Scientist: The target is an archaeal Mut7-C RNase domain-containing protein, with this sequence: MTEPRFLADEMLGSLARWLRIMGYDAEYARDMRDDDILRQAVDEERMLLTRDRELASRAGDRGILLQGDDAIGHLEAVVRRFDLTFDEERTRCALCNRQLVPMSVEEAAPRVPPRVLERHREFLTCPSCGRVYWKGTHWTGICGHVGEAVRRARTNSGPR

The starting design is a 64-residue minibinder: MTRKEKLYDLLIKAFKEGPYENYFFVFELYKVLEANKKKGKFTEEELIEIAEEFGIDVDEYFNQ

Folding the sequences together gives this model.
């Protein structure tokens, strides 16, 4: 069984970025006609995430209708639906959807704030856009926030 | 307002409005800070570490 891949429609860009942080392949459909979105979902074997009931219905088994306005709530719903896990070693570039790869200290040095070099020796980069990442306190906070959403998705029993 | 609450406000403003180029990464960071401000999940030390790594001057902010 292959892990799910996603296509998020125009209103779900934040969700796409959270899914990428979790390590999932999530494309973002911006400025596309509905027919083109549906075709991409089929051609690329992606689950279509949308808040549009008609688009979700047209996508059939690929269509996932998401409720509400809250990106973390949407993430919880997707995590619950697909039983997603968070492995921070699999994080993808939030902008480019590419897997991050290791970068040497020598390559990172001119591209990060000086205080980062005092504290970190392990760097990651996006092979597409070249952005540099490091696992500082800000990253720990982001991972904790995502982890809490995953835990809530797993423990949400709903009222009886 | 507590010193920790002021640190949250400083960082949220800095990442939301400042010249930090990683839009998606910085966007997620300030959203996490907003969501956790009232819960106080970050310690004061952690907030200061974040500020220091991005070159945000905490002392100058509080001395104005």
């Amino acid at each position: 069984m292959t892990e799910p891949r996603f296509l998020a429609d125009e209103m779900l860009g934040s969700l796409a970025r959270w899914l990428r942080i979790m390590g999932y392949d999530a494309e973002y459909a911006r400025d596309m006609r509905d027919d083109d979105i549906l075709r991409q979902a089929v051609d690329e074997e992606r689950m279509l995430l949308t808040r549009d009931r008609e688009l979700a219905s047209r996508a059939g088994d690929r269509g996932i209708l998401l409720q509400g306005d809250d990106a973390i709530g949407h993430l919880e719903a997707v995590v619950r639906r697909f039983d997603l896990t968070f492995d921070e070693e699999r994080t993808r570039c939030a902008l480019c959807n590419r897997q991050l790869v290791p970068m040497s200290v020598e390559e990172a040095a001119p591209r990060v704030p000086p205080r980062v070099l005092e504290r970190h020796r392990e760097f990651l980069t996006c092979p597409s856009c070249g952005r540099v990442y490091w696992k500082g306190t800000h990253w720990t906070g982001i991972c904790g926030h995502v982890g809490e959403a995953v835990r809530r998705a797993r423990t949400n029993s709903g009222p009886r | 307002m507590t010193r920790k609450e002021k640190l949250y406000d400083l960082l949220i403003k800095a990442f939301k409005e400042g010249p930090y180029e990683n839009y998606f990464f910085v966007f997620e960071l300030y959203k996490v800070l907003e969501a956790n401000k009232k819960k106080g999940k970050f310690t004061e030390e952690e907030l200061i570490e974040i500020a220091e790594e991005f070159g945000i001057d905490v002392d100058e902010y509080f001395n104005q």

What does the site look like?

Colleague: The binder's second helix and the loop before it meet a largely hydrophobic patch of target Trp18, Ile21, Tyr133, Trp139 and Ile142, bordered by Arg17. Its third helix lies against target Arg119, His120, Trp134, Thr137 and His138. All structures and binding effects here are computed, and would need confirming by experiment.

Scientist: Each step mutates the best design so far, the incumbent. What is the verdict on Glu52Ser?

Colleague: Neutral, by prediction. In the third helix, binder Glu52 forms a salt bridge with target Arg119, whereas serine hydrogen-bonds to target Arg115. One polar contact may compensate for the other. The starting design stays.

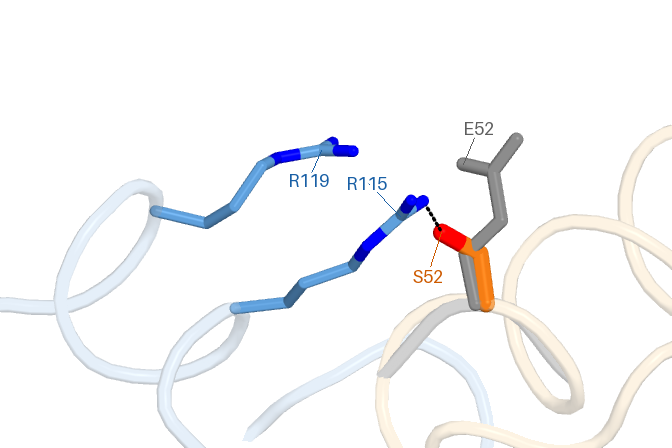
Binder Glu52Ser beside target Arg115 and Arg119, with the old side chain gray, the new one orange and target residues blue. Only one of the repeated predictions is pictured each time, with dashes for its possible hydrogen bonds; the discussion ignores those that don't recur across predictions.

Scientist: Is binding lower or higher after Phe25Gln with Glu53Tyr?

Colleague: Predicted to be lower. Binder Phe25 rests against target Tyr133, Trp139 and Ile142, while binder Glu53 hydrogen-bonds to target His120 and Trp134. The variant cannot be placed reliably, so its contacts are unknown, and either mutation could be responsible.

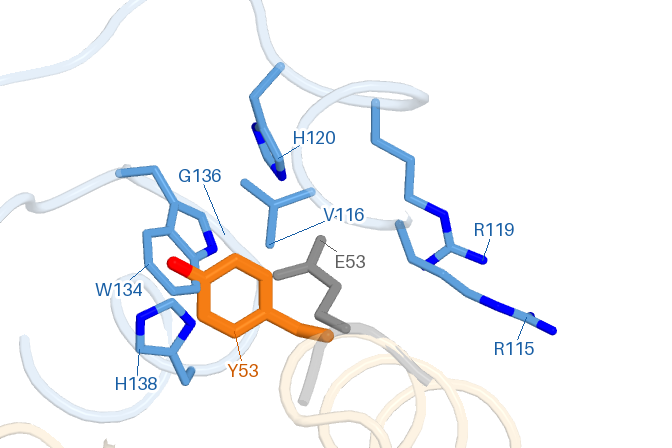
Glu53Tyr, with the variant laid onto the earlier design's pose, near target Arg119, His120 and Trp134.

Scientist: Does Phe27Glu disrupt association with the target?

Colleague: No, it is expected to promote association. In the second helix, binder Phe27 lies against target Arg17. Glutamate makes that a salt bridge, which probably suits the positive charge better, and binder Lys31 gains a hydrogen bond to target Ser14. This becomes the incumbent.

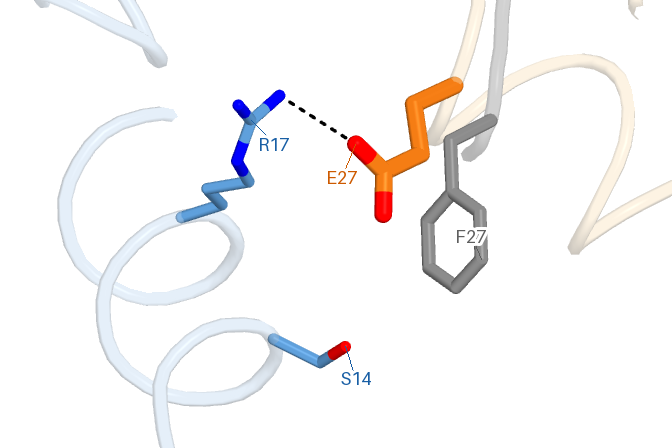
Phe27Glu beside target Ser14 and Arg17.

Scientist: What is the verdict on Phe24Pro?

Colleague: Beneficial in the prediction, and it is carried forward with Glu27. The incumbent's Phe24 touches target Tyr133, while proline touches both Val132 and Tyr133. Proline restricts the backbone, so it may hold this binder loop in a suitable shape. A close approach of like charges, binder Lys39 and target Arg152, also disappears.

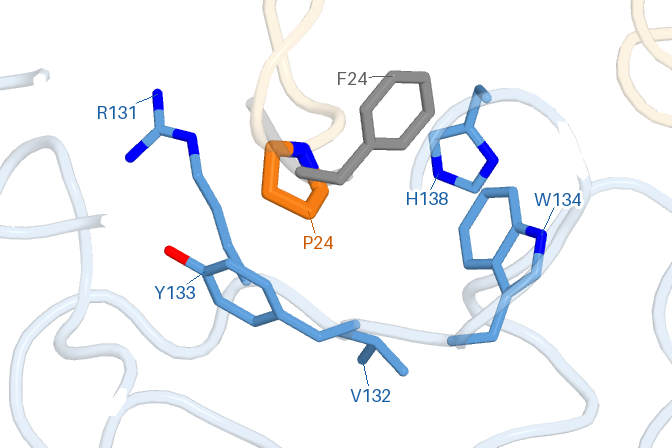
Phe24Pro beside target Arg131, Val132 and Tyr133.

Scientist: Is binding lower or higher after Lys41Gly?

Colleague: Neither; predicted binding is essentially the same. Binder Lys41, in a loop, forms a salt bridge with target Glu148, and glycine makes no lasting contact. That bridge apparently contributes little. The incumbent keeps its lysine.

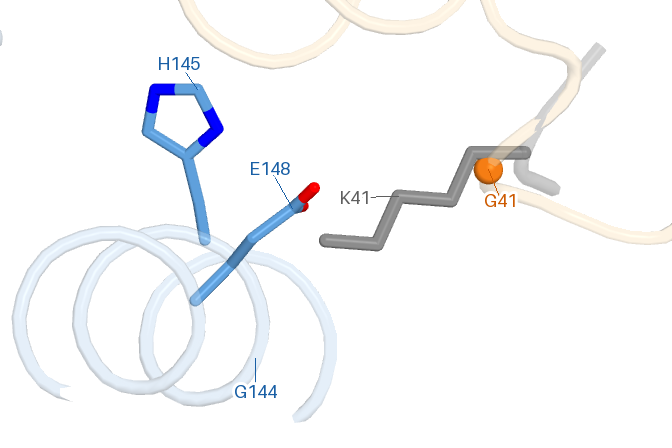
Lys41Gly near target His145 and Glu148.

Scientist: Does Phe54Tyr disrupt association?

Colleague: No, modelled association is about the same, and the mutation is not kept. Binder Phe54, in the third helix, contacts target Trp134 and His138, while tyrosine retains only His138. Contacts elsewhere come and go, and gains such as a hydrogen bond from binder Glu27 to target Ser14 may offset the losses.

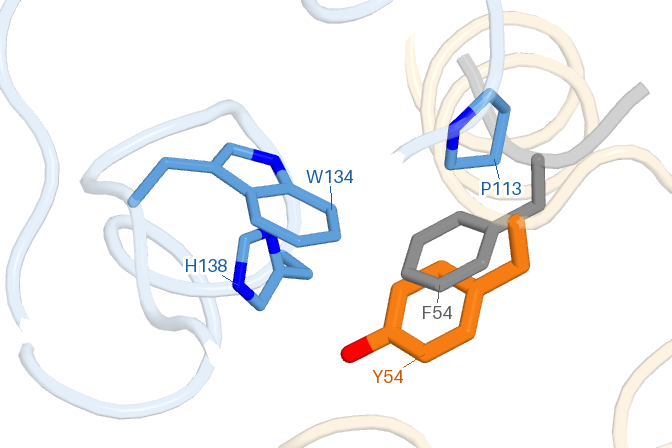
Phe54Tyr beside target Pro113, Trp134 and His138.

Scientist: And the verdict on Phe42Tyr?

Colleague: Detrimental, as computed. Binder Phe42, a loop residue, sits on target Gly141. Tyrosine touches target Thr137 as well and hydrogen-bonds to the backbone of both. Binder Lys41 loses its salt bridge, but that seemed dispensable earlier, so the contacts do not explain the decline.

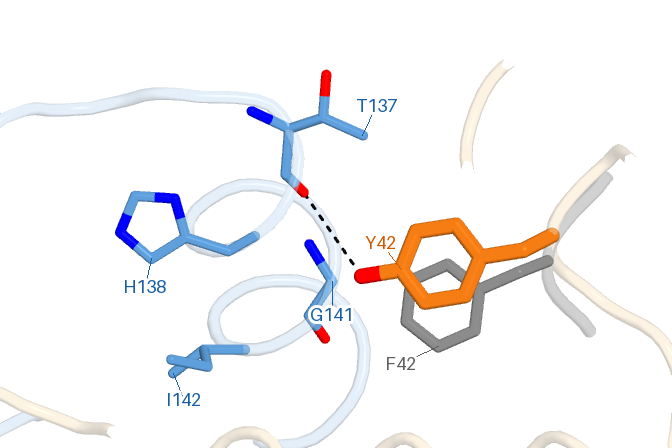
Phe42Tyr beside target Thr137 and Gly141.

Scientist: Does binding come out lower or higher after Pro24Val?

Colleague: Lower, by prediction. Proline lies against target Val132 and Tyr133. Valine contacts target Arg131 and Tyr133 and adds a hydrogen bond between its backbone and that of Val132. The added bond may be worth less than proline's constraint on the loop.

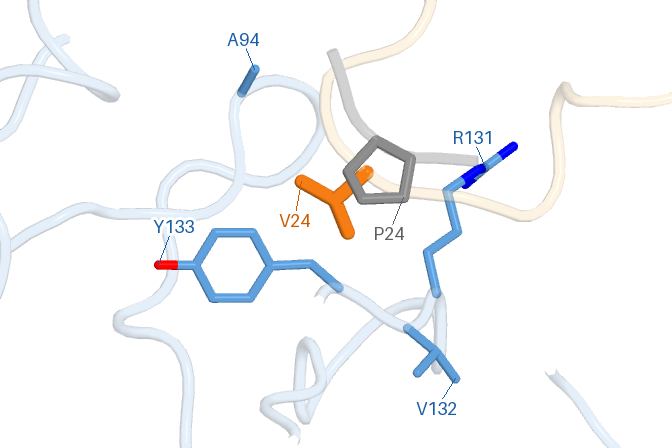
Pro24Val beside target Arg131, Val132 and Tyr133.

Scientist: Do Phe15Leu and Phe25Gly together disrupt association?

Colleague: Yes, severe disruption is predicted. Binder position 15, in the first helix, has no stable target contact either way. Binder Phe25 nestles among target Ile21, Ala94, Tyr133, Trp139 and Ile142, whereas glycine only grazes Trp139 and Ile142. Emptying that hydrophobic patch is a plausible cause, though this step cannot exclude an effect of Phe15Leu on the fold.

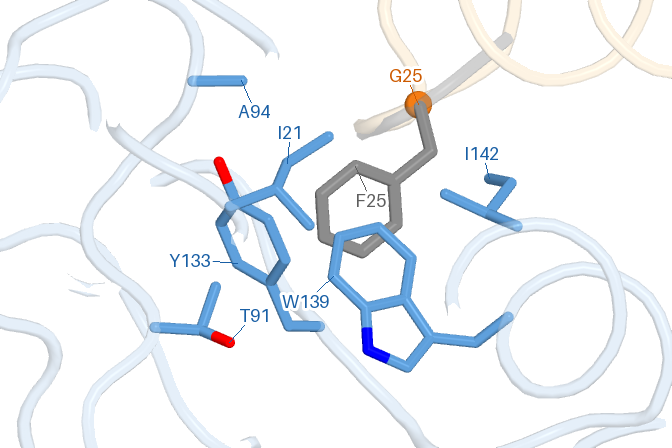
Phe25Gly amid target Ile21, Tyr133, Trp139 and Ile142.

Scientist: What is the verdict on Ile50Leu?

Colleague: Predicted to be detrimental. Both side chains reach from the third helix to target Thr137 and His138, but binder Glu46 loses its contact with target Thr137, and binder Glu52 its salt bridge with target Arg119. Moving the side chain's branch point may alter how the helix sits.

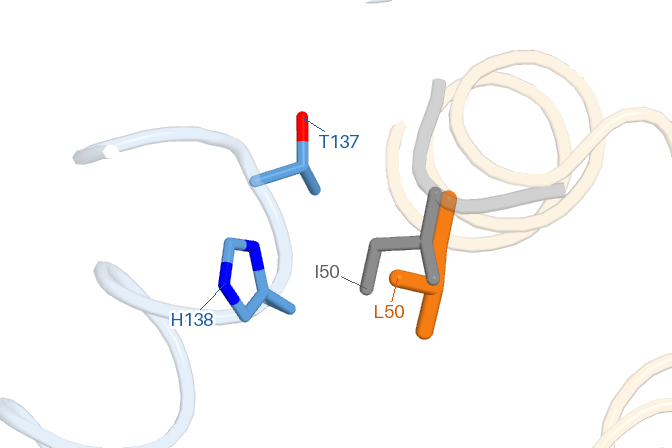
Ile50Leu against target Thr137 and His138.

Scientist: Is binding lower or higher after Glu28Gln with Lys41Pro?

Colleague: It is expected to be lower. Binder Glu28, in the second helix, touches target Trp18 and Ile21 and forms a salt bridge with Arg17. Neutral glutamine keeps the hydrophobic contacts but loses the bridge. Proline at binder position 41 gives up the bridge to target Glu148 and might strain its loop, so the cause is not isolated.

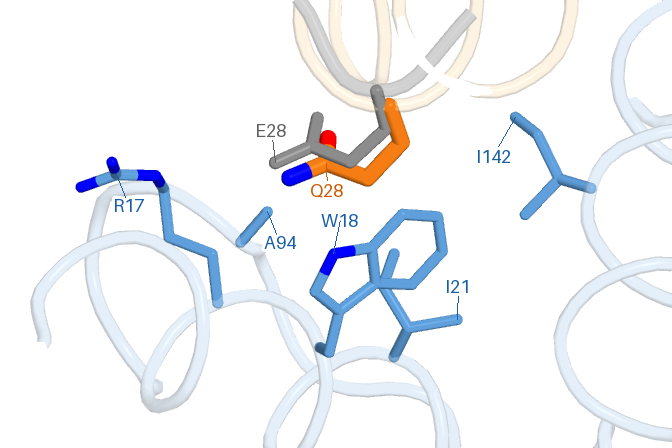
Glu28Gln beside target Arg17, Trp18 and Ile21.

Scientist: Does Glu28Arg disrupt association?

Colleague: Yes, in the prediction. Arginine still lies against target Trp18 and Ile21, and it hydrogen-bonds to Ser14, but it puts a positive charge beside target Arg17. Attraction probably turns into repulsion. Binder Glu53 also loses its links to target Arg119 and Trp134.

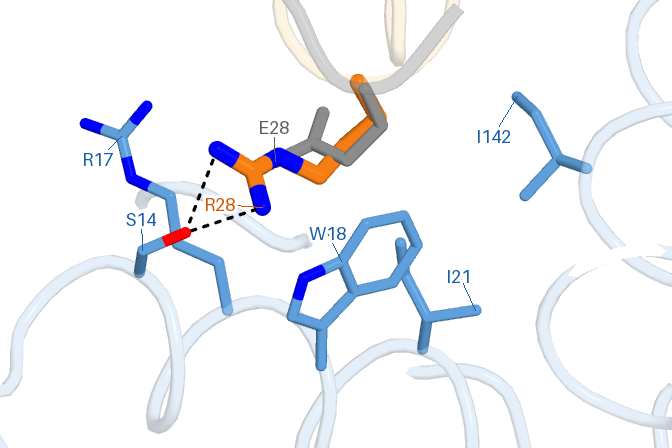
Glu28Arg beside target Ser14, Arg17, Trp18 and Ile21.

Scientist: What is the verdict on Tyr23Met with Leu29Glu?

Colleague: Strongly detrimental, as computed. In the incumbent, loop residue Tyr23 contacts target Val112, Pro113 and Trp134, and second-helix Leu29 contacts target His138. No trustworthy placement emerges for the variant. Losing an aromatic ring or burying a charge could each be costly, but their effects cannot be separated.

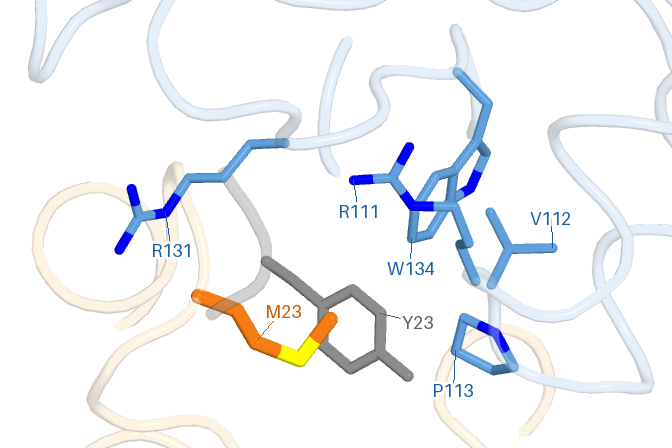
Tyr23Met, with the variant laid onto the earlier design's pose, near target Val112, Pro113 and Trp134.

Scientist: Is binding lower or higher after Glu53Ala?

Colleague: Modelled binding is lower. From the third helix, binder Glu53 forms a salt bridge with target Arg119 and hydrogen bonds with His120 and Trp134. Alanine only brushes target Pro113, Arg115 and Val116. As a lone mutation, this suggests that the carboxylate's polar network matters.

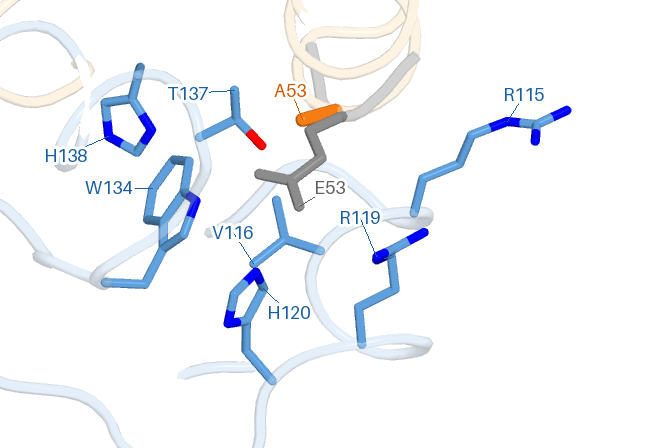
Glu53Ala near target Arg119, His120 and Trp134.

Scientist: Does Glu28Phe disrupt association?

Colleague: Yes, disruption is expected. The ring keeps glutamate's neighbors and also reaches target Ala94 and Ile142, but it cannot form the salt bridge with target Arg17. Binder Glu53 loses its bridge to target Arg119 too. Extra hydrophobic contact seemingly cannot replace the negative charge, which glutamine and arginine also lack.

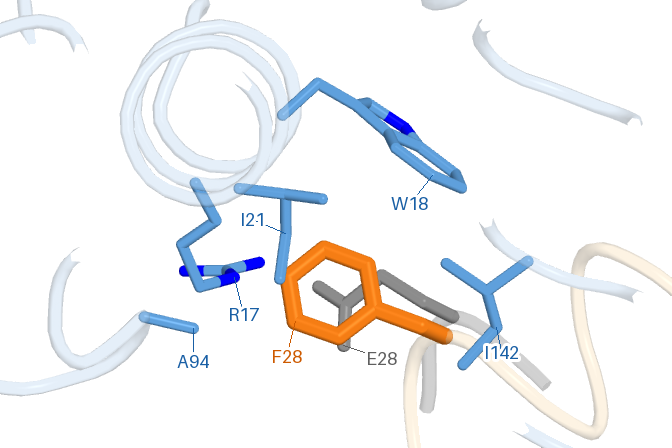
Glu28Phe amid target Arg17, Trp18, Ile21, Ala94 and Ile142.

Scientist: And the verdict on Pro24Tyr?

Colleague: Strongly detrimental, by prediction. Tyrosine keeps proline's contacts with target Val132 and Tyr133, extends to Trp134, His138 and Trp139, and adds hydrogen bonds. Those gains do not explain the result. With phenylalanine and valine also trailing proline, loop shape may matter more here than added contact.

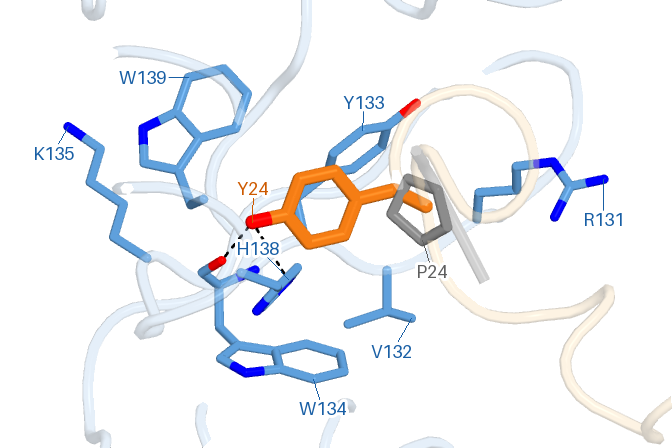
Pro24Tyr beside target Val132, Tyr133, Trp134, His138 and Trp139.

Scientist: Is binding lower or higher after Ile50Met?

Colleague: Lower, as computed. Methionine touches target Thr137 and His138 just as isoleucine does, so the contacts offer no explanation. Since leucine also falls short, the position may prefer isoleucine's stiffer shape, branched close to the backbone.

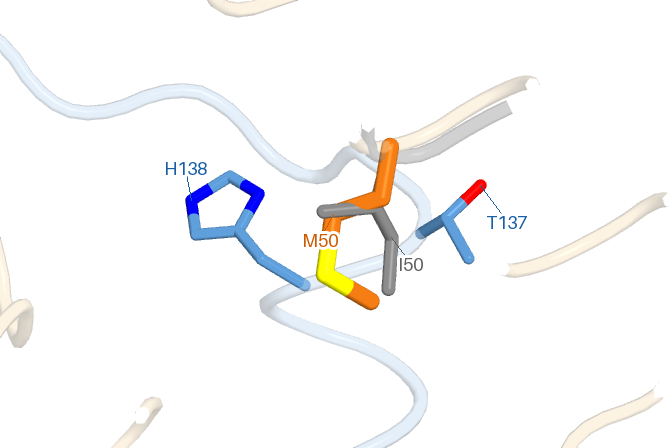
Ile50Met against target Thr137 and His138.

Scientist: Do Glu21Pro and Glu53His together disrupt association?

Colleague: Yes, the predicted loss is large. Binder loop position 21 only skims target Arg131 before and after. Histidine at binder position 53 makes just glancing contacts, losing the salt bridge to target Arg119 and the hydrogen bonds to His120 and Trp134. That echoes Glu53Ala, although the new proline may contribute by distorting its loop.

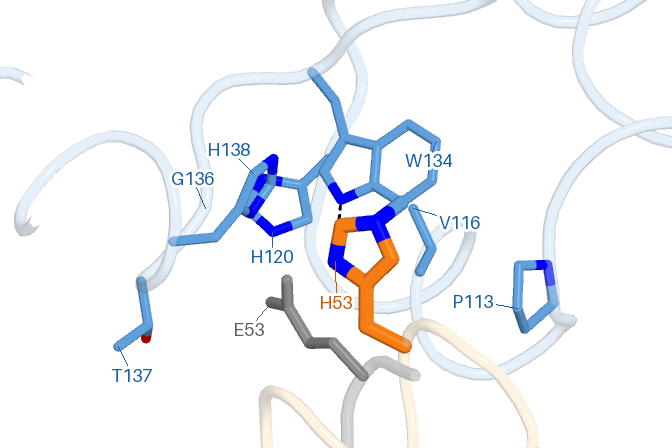
Glu53His near target Pro113, Val116, His120, Trp134 and His138.

Scientist: What is the verdict on Phe25Leu with Leu29Ile?

Colleague: Strongly beneficial in the prediction, making this the incumbent. Binder Leu25 keeps phenylalanine's contacts with target Ile21, Tyr133, Trp139 and Ile142 but not Ala94, and binder Ile29 touches target His138 as leucine does. Nearby, binder Pro24 gains contact with target Arg131, binder Glu27 hydrogen-bonds to target Ser14, and binder Glu28 reaches target Ile142. The reshaped hydrophobic pair may let this stretch settle more snugly, but neither mutation can be credited alone.

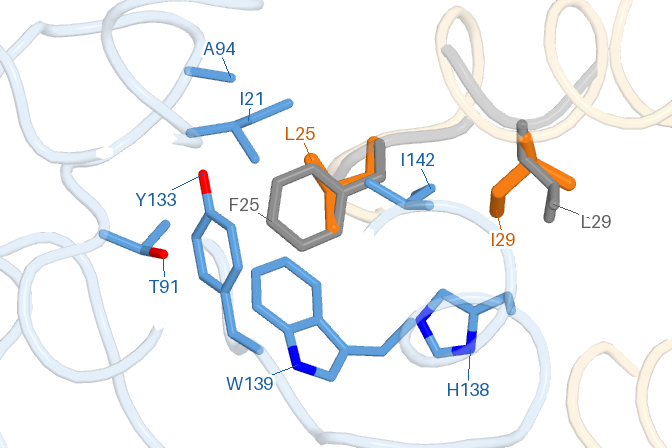
Phe25Leu and Leu29Ile amid target Ile21, Tyr133, His138, Trp139 and Ile142.

Scientist: Which design is best overall?

Colleague: The one carrying Phe24Pro, Phe25Leu, Phe27Glu and Leu29Ile. It is predicted to bind far better than the start, and its interface is modelled with confidence. Its sequence is: MTRKEKLYDLLIKAFKEGPYENYPLVEEIYKVLEANKKKGKFTEEELIEIAEEFGIDVDEYFNQ

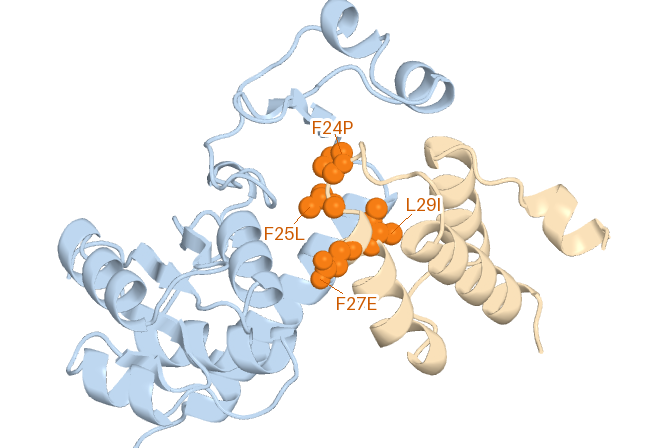
The whole final complex, with the target pale blue, the binder pale orange and the side chains that differ from the start as orange spheres.

Scientist: So what does this target want from a binder?

Colleague: The predictions favor a well-fitted hydrophobic center flanked by acidic residues. In the binder's loop, that means proline at 24 against the target strand from Arg131 to Tyr133, and a hydrophobic side chain at 25 against target Ile21, Tyr133, Trp139 and Ile142. Leucine at 25 paired with isoleucine at 29 does best. Binder position 50 favors isoleucine against target Thr137 and His138.

On the flanks, they favor glutamate at binder positions 27 and 28, facing target Arg17, and at binder position 53, facing target Arg119, His120 and Trp134. The salt bridges from binder Lys41 and Glu52 look less important, and binder position 54 accepts phenylalanine or tyrosine.

They argue against removing or reversing the binder's charge at 28, removing it at 53, replacing Pro24, or using tyrosine at 42 or leucine or methionine at 50. Glycine or glutamine at 25, methionine at 23 and glutamate at 29 are suspect, though each appears only alongside another mutation. Larger side chains also call for caution: at binder positions 24, 28 and 42, they add contacts yet lower predicted binding.